# Sequence changes in a nanobody designed against a ribosomal protein S18-alanine N-acetyltransferase

The starting design was a 123-residue nanobody (VHH) that set all three of its complementarity-determining regions (CDRs) against the ribosomal protein S18-alanine N-acetyltransferase of Christensenella. All structures and binding effects here are model predictions, and experiments might show otherwise. Residues are numbered sequentially along each chain, not by an antibody scheme.

Target sequence: MRALSDVVIRRAERGDLEDIHYCENSSFDLPWSYAMLYDDIIENDNTVYLVVEKDGTIIGYGGMWIILDEAHITNVCILPAYRGRGYAYALMKELNRAAKEHGADAMSLEVRVSNKAALRLYKKCGFSIHGIRKRYYSNNGEDAYVMWTERGPGLEAL

Starting nanobody sequence: EVQLVESGGGLVQPGGSLRLSCAASGFTFSFFFMSWVRQAPGKGLEWIGRIFVGYLAHYNPSLESLVTISRDNSKNTLYLQMNSLRAEDTATYYCARVSHYGRRPSIDDLDYWGQGTTVTVSS

Structure prediction before any mutation:
Amino acid sequence: MRALSDVVIRRAERGDLEDIHYCENSSFDLPWSYAMLYDDIIENDNTVYLVVEKDGTIIGYGGMWIILDEAHITNVCILPAYRGRGYAYALMKELNRAAKEHGADAMSLEVRVSNKAALRLYKKCGFSIHGIRKRYYSNNGEDAYVMWTERGPGLEAL
Amino acid sequence: EVQLVESGGGLVQPGGSLRLSCAASGFTFSFFFMSWVRQAPGKGLEWIGRIFVGYLAHYNPSLESLVTISRDNSKNTLYLQMNSLRAEDTATYYCARVSHYGRRPSIDDLDYWGQGTTVTVSS
Repeated sequence: MRALSDVVIRRAERGDLEDIHYCENSSFDLPWSYAMLYDDIIENDNTVYLVVEKDGTIIGYGGMWIILDEAHITNVCILPAYRGRGYAYALMKELNRAAKEHGADAMSLEVRVSNKAALRLYKKCGFSIHGIRKRYYSNNGEDAYVMWTERGPGLEAL
Repeated sequence: EVQLVESGGGLVQPGGSLRLSCAASGFTFSFFFMSWVRQAPGKGLEWIGRIFVGYLAHYNPSLESLVTISRDNSKNTLYLQMNSLRAEDTATYYCARVSHYGRRPSIDDLDYWGQGTTVTVSS
């Protein structure tokens, strides 16, 4: 349990954008631009974005769109050197709490069908597979699972 | 029933500007992201952009300097402003409703489409 006490998970701020952009570019083949990150994190009133901060360094971030009573996760990533330490799970818990605070009673995400570690994490977080998006990832033509939590107070399962 | 009706297409000279409209009915327009897509003659579909429930939009990077998407939720209308038009912008332009909200926009996220309006850029 002590490993999670060595990070702070908090709302993203304007000063975090360069570090968030670095996390984005380090994690994805087709990253969002700085302008898209700025728009979604700073200007979009219908989102929640959180950062994982360790000793003043941003080591991950995640966010979601809040649309009516649903939260649609846009991204969750932890830099490779920090994976396997429970930080992604902690980030998911904080996103779930924030989703509830904004009136959401369900969360969704997409994940590569081959990403077994992420699938295991998301199932632990209460997501289940509801569908498949064929050839969703353009870099290699890979399908995505579309995953959802149960509606109602089901977000409490975290 | 969901209906999307584009209008405002037509013949325009190179360098000209054009504003397309999409009238929406049969659903609560203000609850949905909306998208514009185009198809040039003999070509595949090209995603132009999508607009959130308010004023913010994400664009295809190759078109970002040429187009502006806006909406008026009180009139259930989606707009596409196009400037400095070129012959290669000749296409049928479709508005569509977004049914899946993910970080990667996809044509497969669009569940209802309008009939399209044709823009021809020709001298």

CDR3 supplied the polar bonds. Its His100 hydrogen-bonded to target Glu110 and Arg133, Tyr101 rested on target Trp65, Ile67 and His72, Arg103 paired with target Glu24, and Arg104 lay along the target loop containing Tyr136. In CDR2, Arg50 and Phe52 met target Trp65, while Leu56 and His58 faced the target helix bearing Met36 and Asp39. In CDR1, Phe31 touched target Leu68, and Phe33 touched target Trp65 and Ile67. Each design below was made from the best so far, called the current lead, and compared with it.

1. The change Y101F in CDR3 reduced predicted binding. Tyr101 had lain against target Trp65, Ile67 and His72, whereas the phenylalanine design could not be placed reliably on the target. Phenylalanine keeps the ring and lacks only the hydroxyl, for which no hydrogen bond had been seen, so the contacts did not explain the loss.

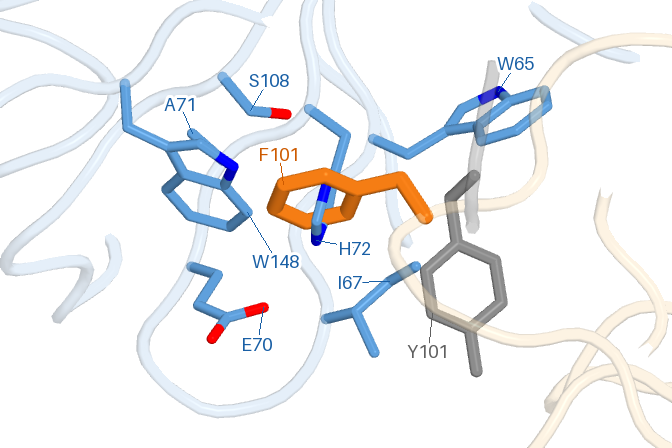
Y101F overlaid on the earlier pose near target Trp65, Ile67 and His72, with the old side chain gray, the new one orange and target residues blue. Each close-up shows one of several predicted models, with close polar atoms joined by dashes; the text follows the consensus of the predictions, so the two can differ.

2. With L56K in CDR2, predicted affinity fell. Leu56 had contacted target Asp39 and Asn44, and no dependable arrangement emerged for the lysine design. A positive charge might seem suited to a target surface carrying Asp39, Asp40 and Glu43, but a long, flexible side chain may gain little from acids that are already well hydrated.

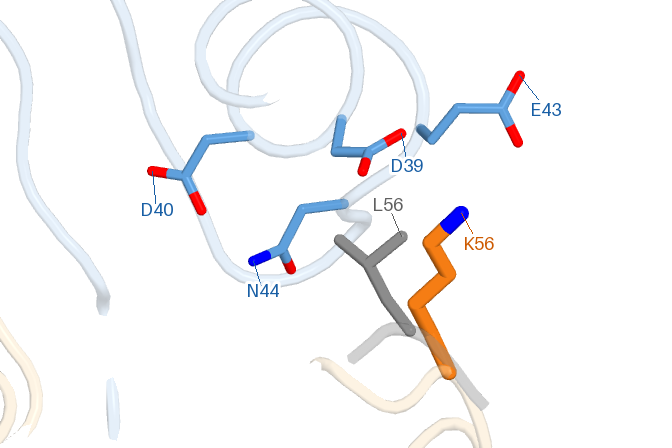
L56K beside target Asp39, Asp40, Glu43 and Asn44.

3. R103W in CDR3 was predicted to be damaging. Arg103 had formed a salt bridge with target Glu24, made a backbone hydrogen bond with target Trp32, and rested against that tryptophan and target Thr74. The new design's placement was uncertain. An indole offers a broad surface but no charge, so loss of the ion pair was a plausible cause.

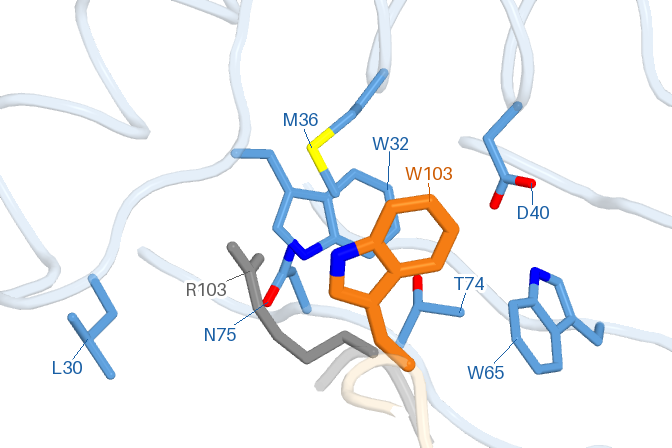
R103W among target Leu30, Trp32, Thr74 and Asn75.

4. Predicted binding was reduced by Y101H. The tyrosine's contacts with target Trp65, Ile67 and His72 gave way to a poorly defined complex. Histidine is smaller and more polar and may have covered this largely nonpolar patch less well, although the phenylalanine result suggested that a nonpolar ring alone was also insufficient.

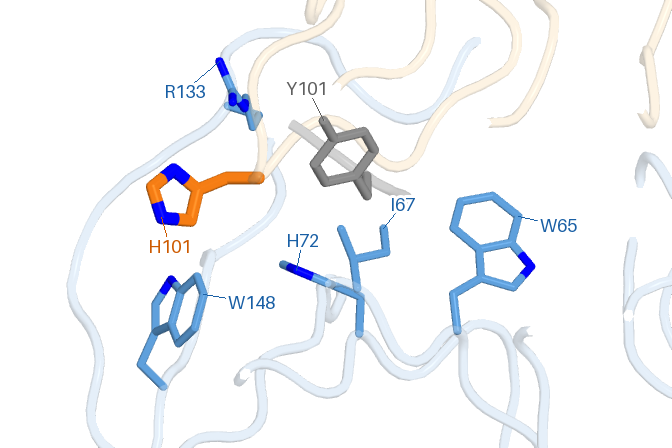
Y101H overlaid on the earlier pose, with target Trp65, Ile67 and His72.

5. Combining F52S in CDR2 with R103F in CDR3 lowered predicted affinity. Phe52 had leaned on target Asn44 and Trp65, and Arg103 had paired with target Glu24. The design gave up an aromatic ring at one site and a charge at the other, and had no well-defined binding mode. The two effects could not be separated.

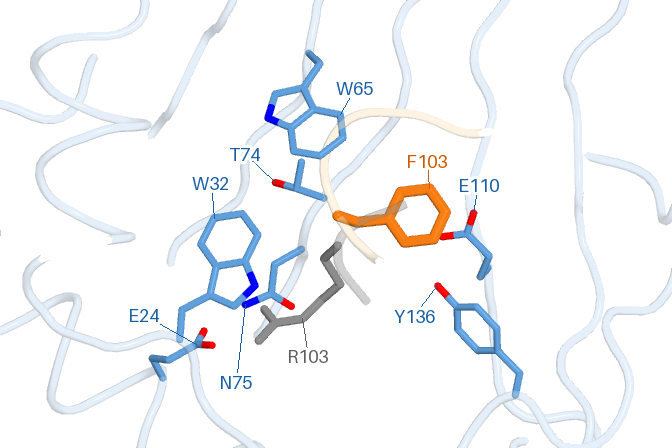
R103F overlaid on the earlier pose, with target Glu24, Trp32 and Thr74.

6. The CDR2 changes R50V and L56R were together predicted to be damaging. Arg50 had lain against target Trp65, and Leu56 against target Asp39 and Asn44, but their replacements could not be located with confidence. Valine may have been too short to reach the tryptophan, or arginine may have shared the drawbacks of lysine at position 56.

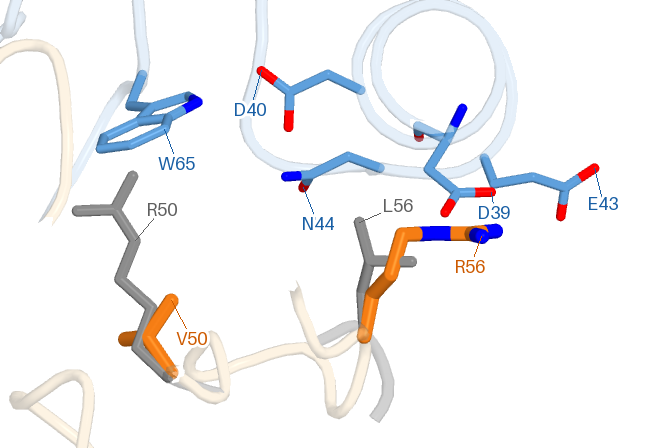
R50V and L56R overlaid on the earlier pose, with target Asp39, Asn44 and Trp65.

7. Predicted affinity fell when H100Q and Y101V were made together in CDR3. His100 had hydrogen-bonded to target Glu110 and Arg133 and touched target Val146, while Tyr101 had covered the patch around target Trp65. No reliable complex resulted. Glutamine can still form hydrogen bonds and valine is nonpolar, but neither has a flat ring, and either change could have been responsible.

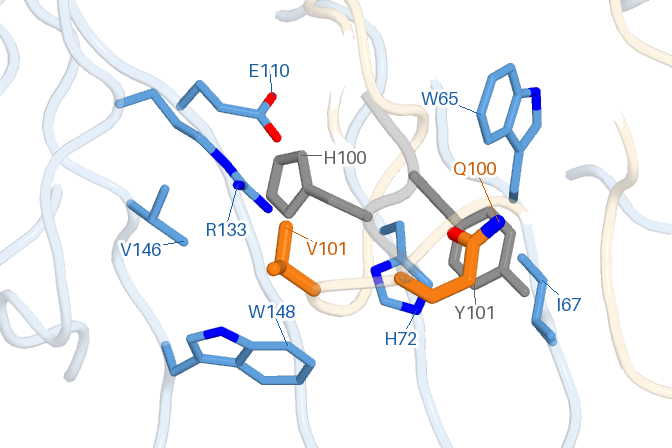
H100Q and Y101V overlaid on the earlier pose, with target Trp65, His72, Glu110 and Arg133.

8. G102Y in CDR3 reduced predicted binding. Gly102 had only grazed target Trp65, Glu110 and Tyr136, and the tyrosine design found no settled position. Sparse contact need not mean spare room: glycine permits tight approaches and unusual backbone angles, either of which a large ring might have prevented.

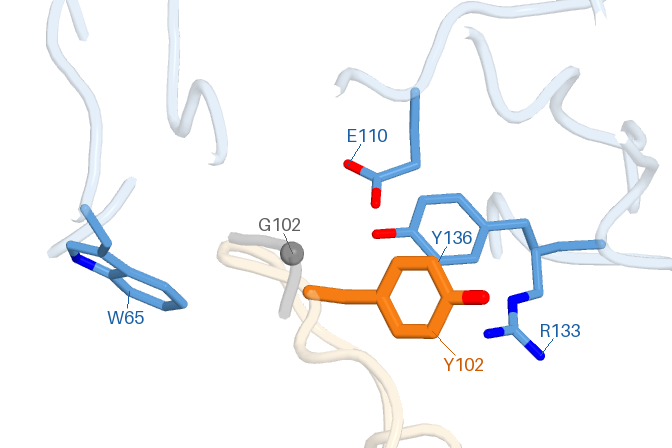
G102Y overlaid on the earlier pose, with target Trp65, Glu110 and Tyr136.

9. The design carrying R103S had lower predicted affinity. Arg103 had reached target Glu24, Trp32 and Thr74, whereas the serine's contacts could not be established. A small polar residue had now fared poorly here, as had a large aromatic one, which suggested that the site favored arginine's combination of length and positive charge.

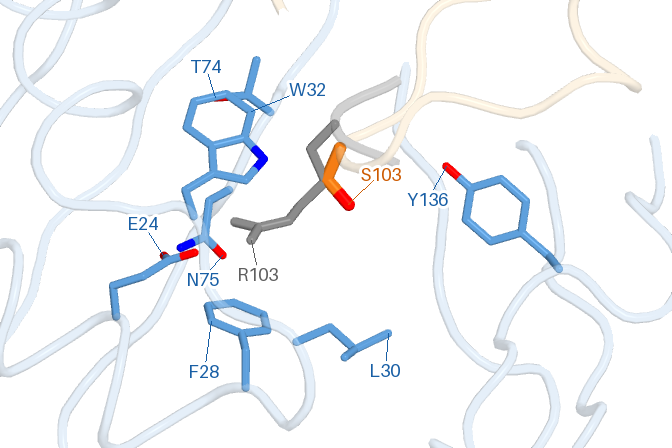
R103S overlaid on the earlier pose, with target Glu24, Trp32 and Thr74.

10. Pairing F52L with R103F was predicted to be damaging, and the starting design remained the current lead. Leucine kept a nonpolar side chain where Phe52 had met target Asn44 and Trp65, but phenylalanine could not replace the salt bridge to target Glu24. The complex was again uncertain. The result agreed with the other losses of Arg103, although a cost from F52L could not be excluded.

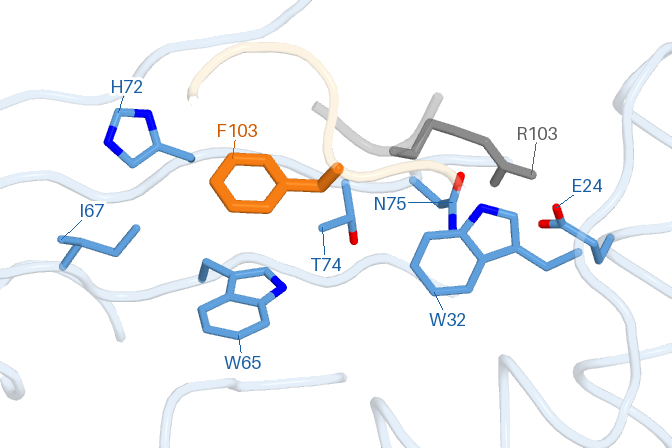
R103F with target Glu24, Trp32, Trp65 and Thr74.

11. R104Y in CDR3 improved predicted binding, and this design became the current lead. Tyr104 preserved the arginine's packing against target Leu30, Tyr136 and Tyr137 and its backbone hydrogen bond with Tyr136, while exchanging a hydrogen bond to target Ser138 for one to the backbone of target Leu30. Binder Arg103 gained contact with target Phe28 and backbone hydrogen bonds with target Glu110 and Tyr136, although binder Asp108 lost its backbone bond with target Arg133. The rigid ring, with its polar tip, may have bridged the two target loops better and steadied the neighboring part of CDR3.

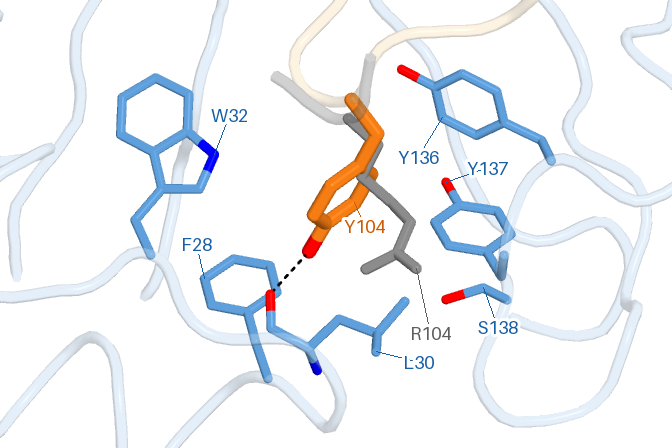
R104Y with target Leu30, Tyr136, Tyr137 and Ser138.

12. When Y101F and R103F were added to the current lead, predicted affinity fell sharply. Tyr101 had still covered target Trp65, Ile67 and His72. Arg103 had held its salt bridge to target Glu24, together with hydrogen bonds involving backbone atoms to target Leu30, Trp32, Glu110 and Tyr136. Neither phenylalanine could be placed reliably. Both positions had been sensitive to single changes, and Tyr104 evidently did not compensate for altering them together.

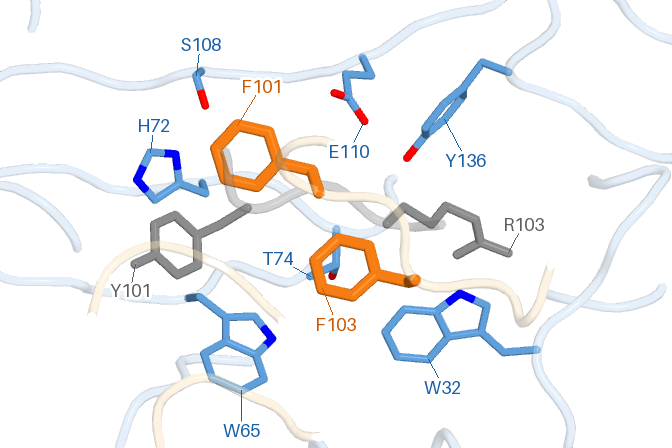
Y101F and R103F with target Trp32, Trp65, His72 and Thr74.

13. Predicted binding was reduced with G102N. Asn102 pressed against target Glu110 and Tyr136, which glycine had only brushed, but contacts elsewhere disappeared. Binder Arg103 lost its backbone hydrogen bond with target Glu110, and binder Ser106 and Asp108 lost their packing against target Tyr136 and Arg133, respectively. Taken with G102Y, this suggested that a side chain here disturbed the seating of the surrounding loop.

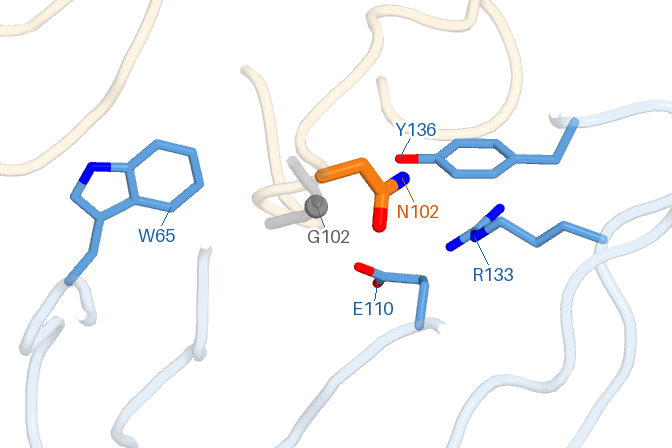
G102N with target Trp65, Glu110, Arg133 and Tyr136.

14. With F31K in CDR1 and L56T in CDR2, predicted affinity rose greatly, and both changes joined R104Y in the current lead. Phe31 had by then lacked any persistent target contact, and Lys31 only skimmed target Asn46. Where Leu56 had rested on target Asp39 and Asn44, Thr56 lay against target Ala35 and Met36 and made both side-chain and backbone hydrogen bonds with Asp39. Binder Phe52 shifted from target Trp65 to target Trp32, Met36 and Asp39, while binder Arg50 lost contact with target Trp65 and binder Phe33 with target Ile67. Threonine offers a hydroxyl for the acid and a methyl for its nonpolar neighbors, which may have seated CDR2 better on the helix. Neither change was tested alone, however, so the gain belonged to the pair.

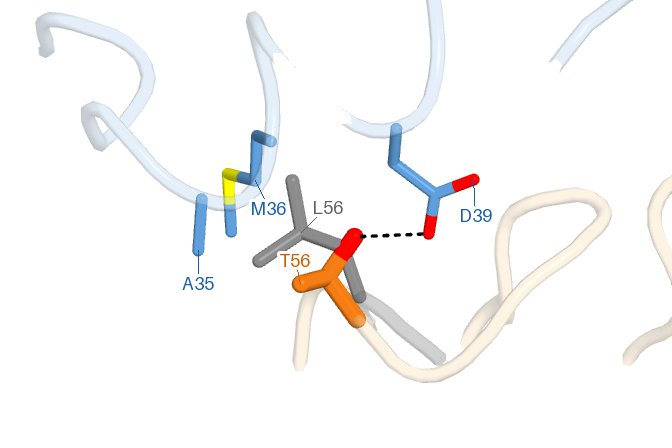
L56T with target Ala35, Met36 and Asp39, the old binder overlaid on the new pose.

15. Y55G in CDR2 was predicted to be advantageous and was carried forward. Tyr55 had engaged the target only through a backbone hydrogen bond with Asp39, which Gly55 retained, and binder Thr56 gained packing against that same aspartate. Removing a ring that made no evident contact may have freed the turn to fit the helix more closely.

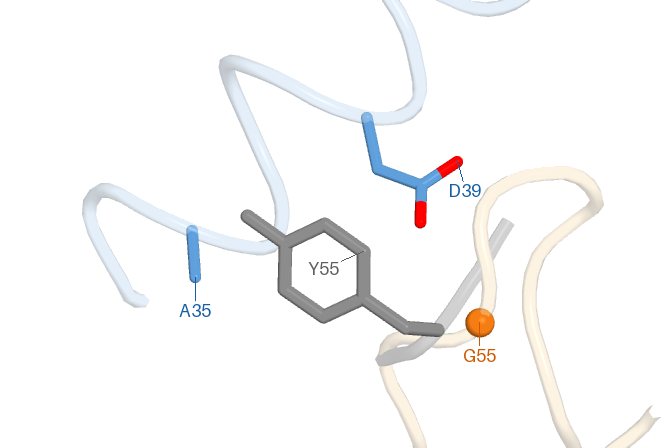
Y55G beside target Ala35 and Asp39.

16. A57T in CDR2 left predicted binding essentially unchanged, and the current lead kept its alanine. Both residues made only glancing contact with target Met36. The added hydroxyl and methyl groups apparently found neither a partner nor an obstacle.

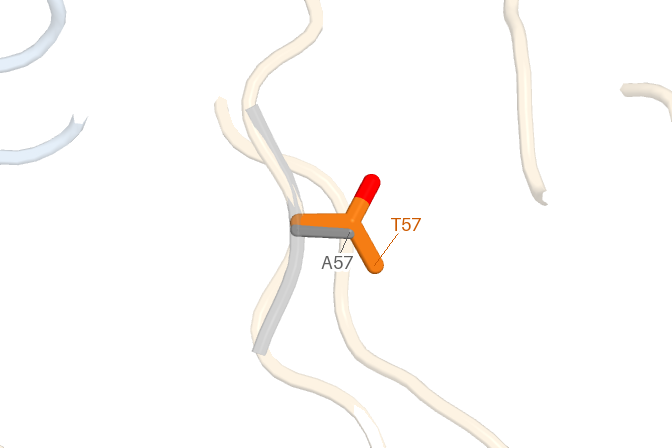
A57T, with no target residue near enough to be drawn.

The best design overall carried F31K, Y55G, L56T and R104Y. Its predicted binding was far better than that of the starting design, and its interface was modeled with confidence.

Final nanobody sequence: EVQLVESGGGLVQPGGSLRLSCAASGFTFSKFFMSWVRQAPGKGLEWIGRIFVGGTAHYNPSLESLVTISRDNSKNTLYLQMNSLRAEDTATYYCARVSHYGRYPSIDDLDYWGQGTTVTVSS

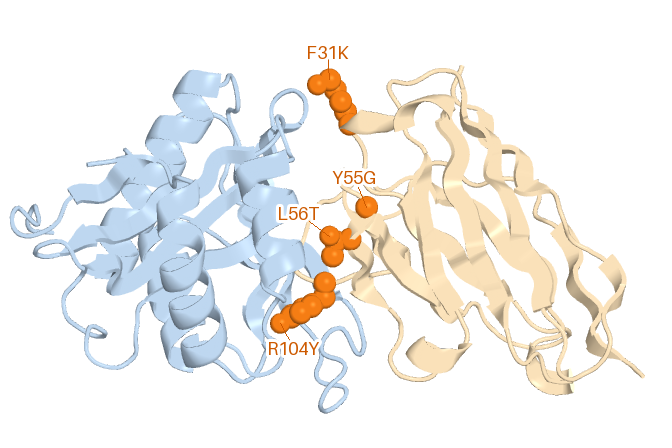
The whole final complex, with the target pale blue, the binder pale orange and the side chains that differ from the start as orange spheres.

Against this target, the predictions favored a binder anchored through CDR3 and CDR2. In CDR3 they favored tyrosine at 101 over target Trp65 and Ile67, glycine at 102, a long, positive arginine at 103 to reach target Glu24, and tyrosine at 104 between target Leu30 and Tyr136. The final model also paired binder His100 with target Glu110 and binder Asp109 with target Arg133, although neither was tested alone. In CDR2 they favored small residues facing target Asp39: glycine at 55 and a hydrogen-bonding threonine at 56, the latter assessed only alongside lysine at 31. The rings of binder Phe52 and His58 covered target Trp32 and Met36 nearby. The predictions argued against replacing binder Tyr101 or Arg103, even with other aromatic residues, against adding a side chain at 102, and against placing a long, positive residue at 56 merely because the facing surface was acidic.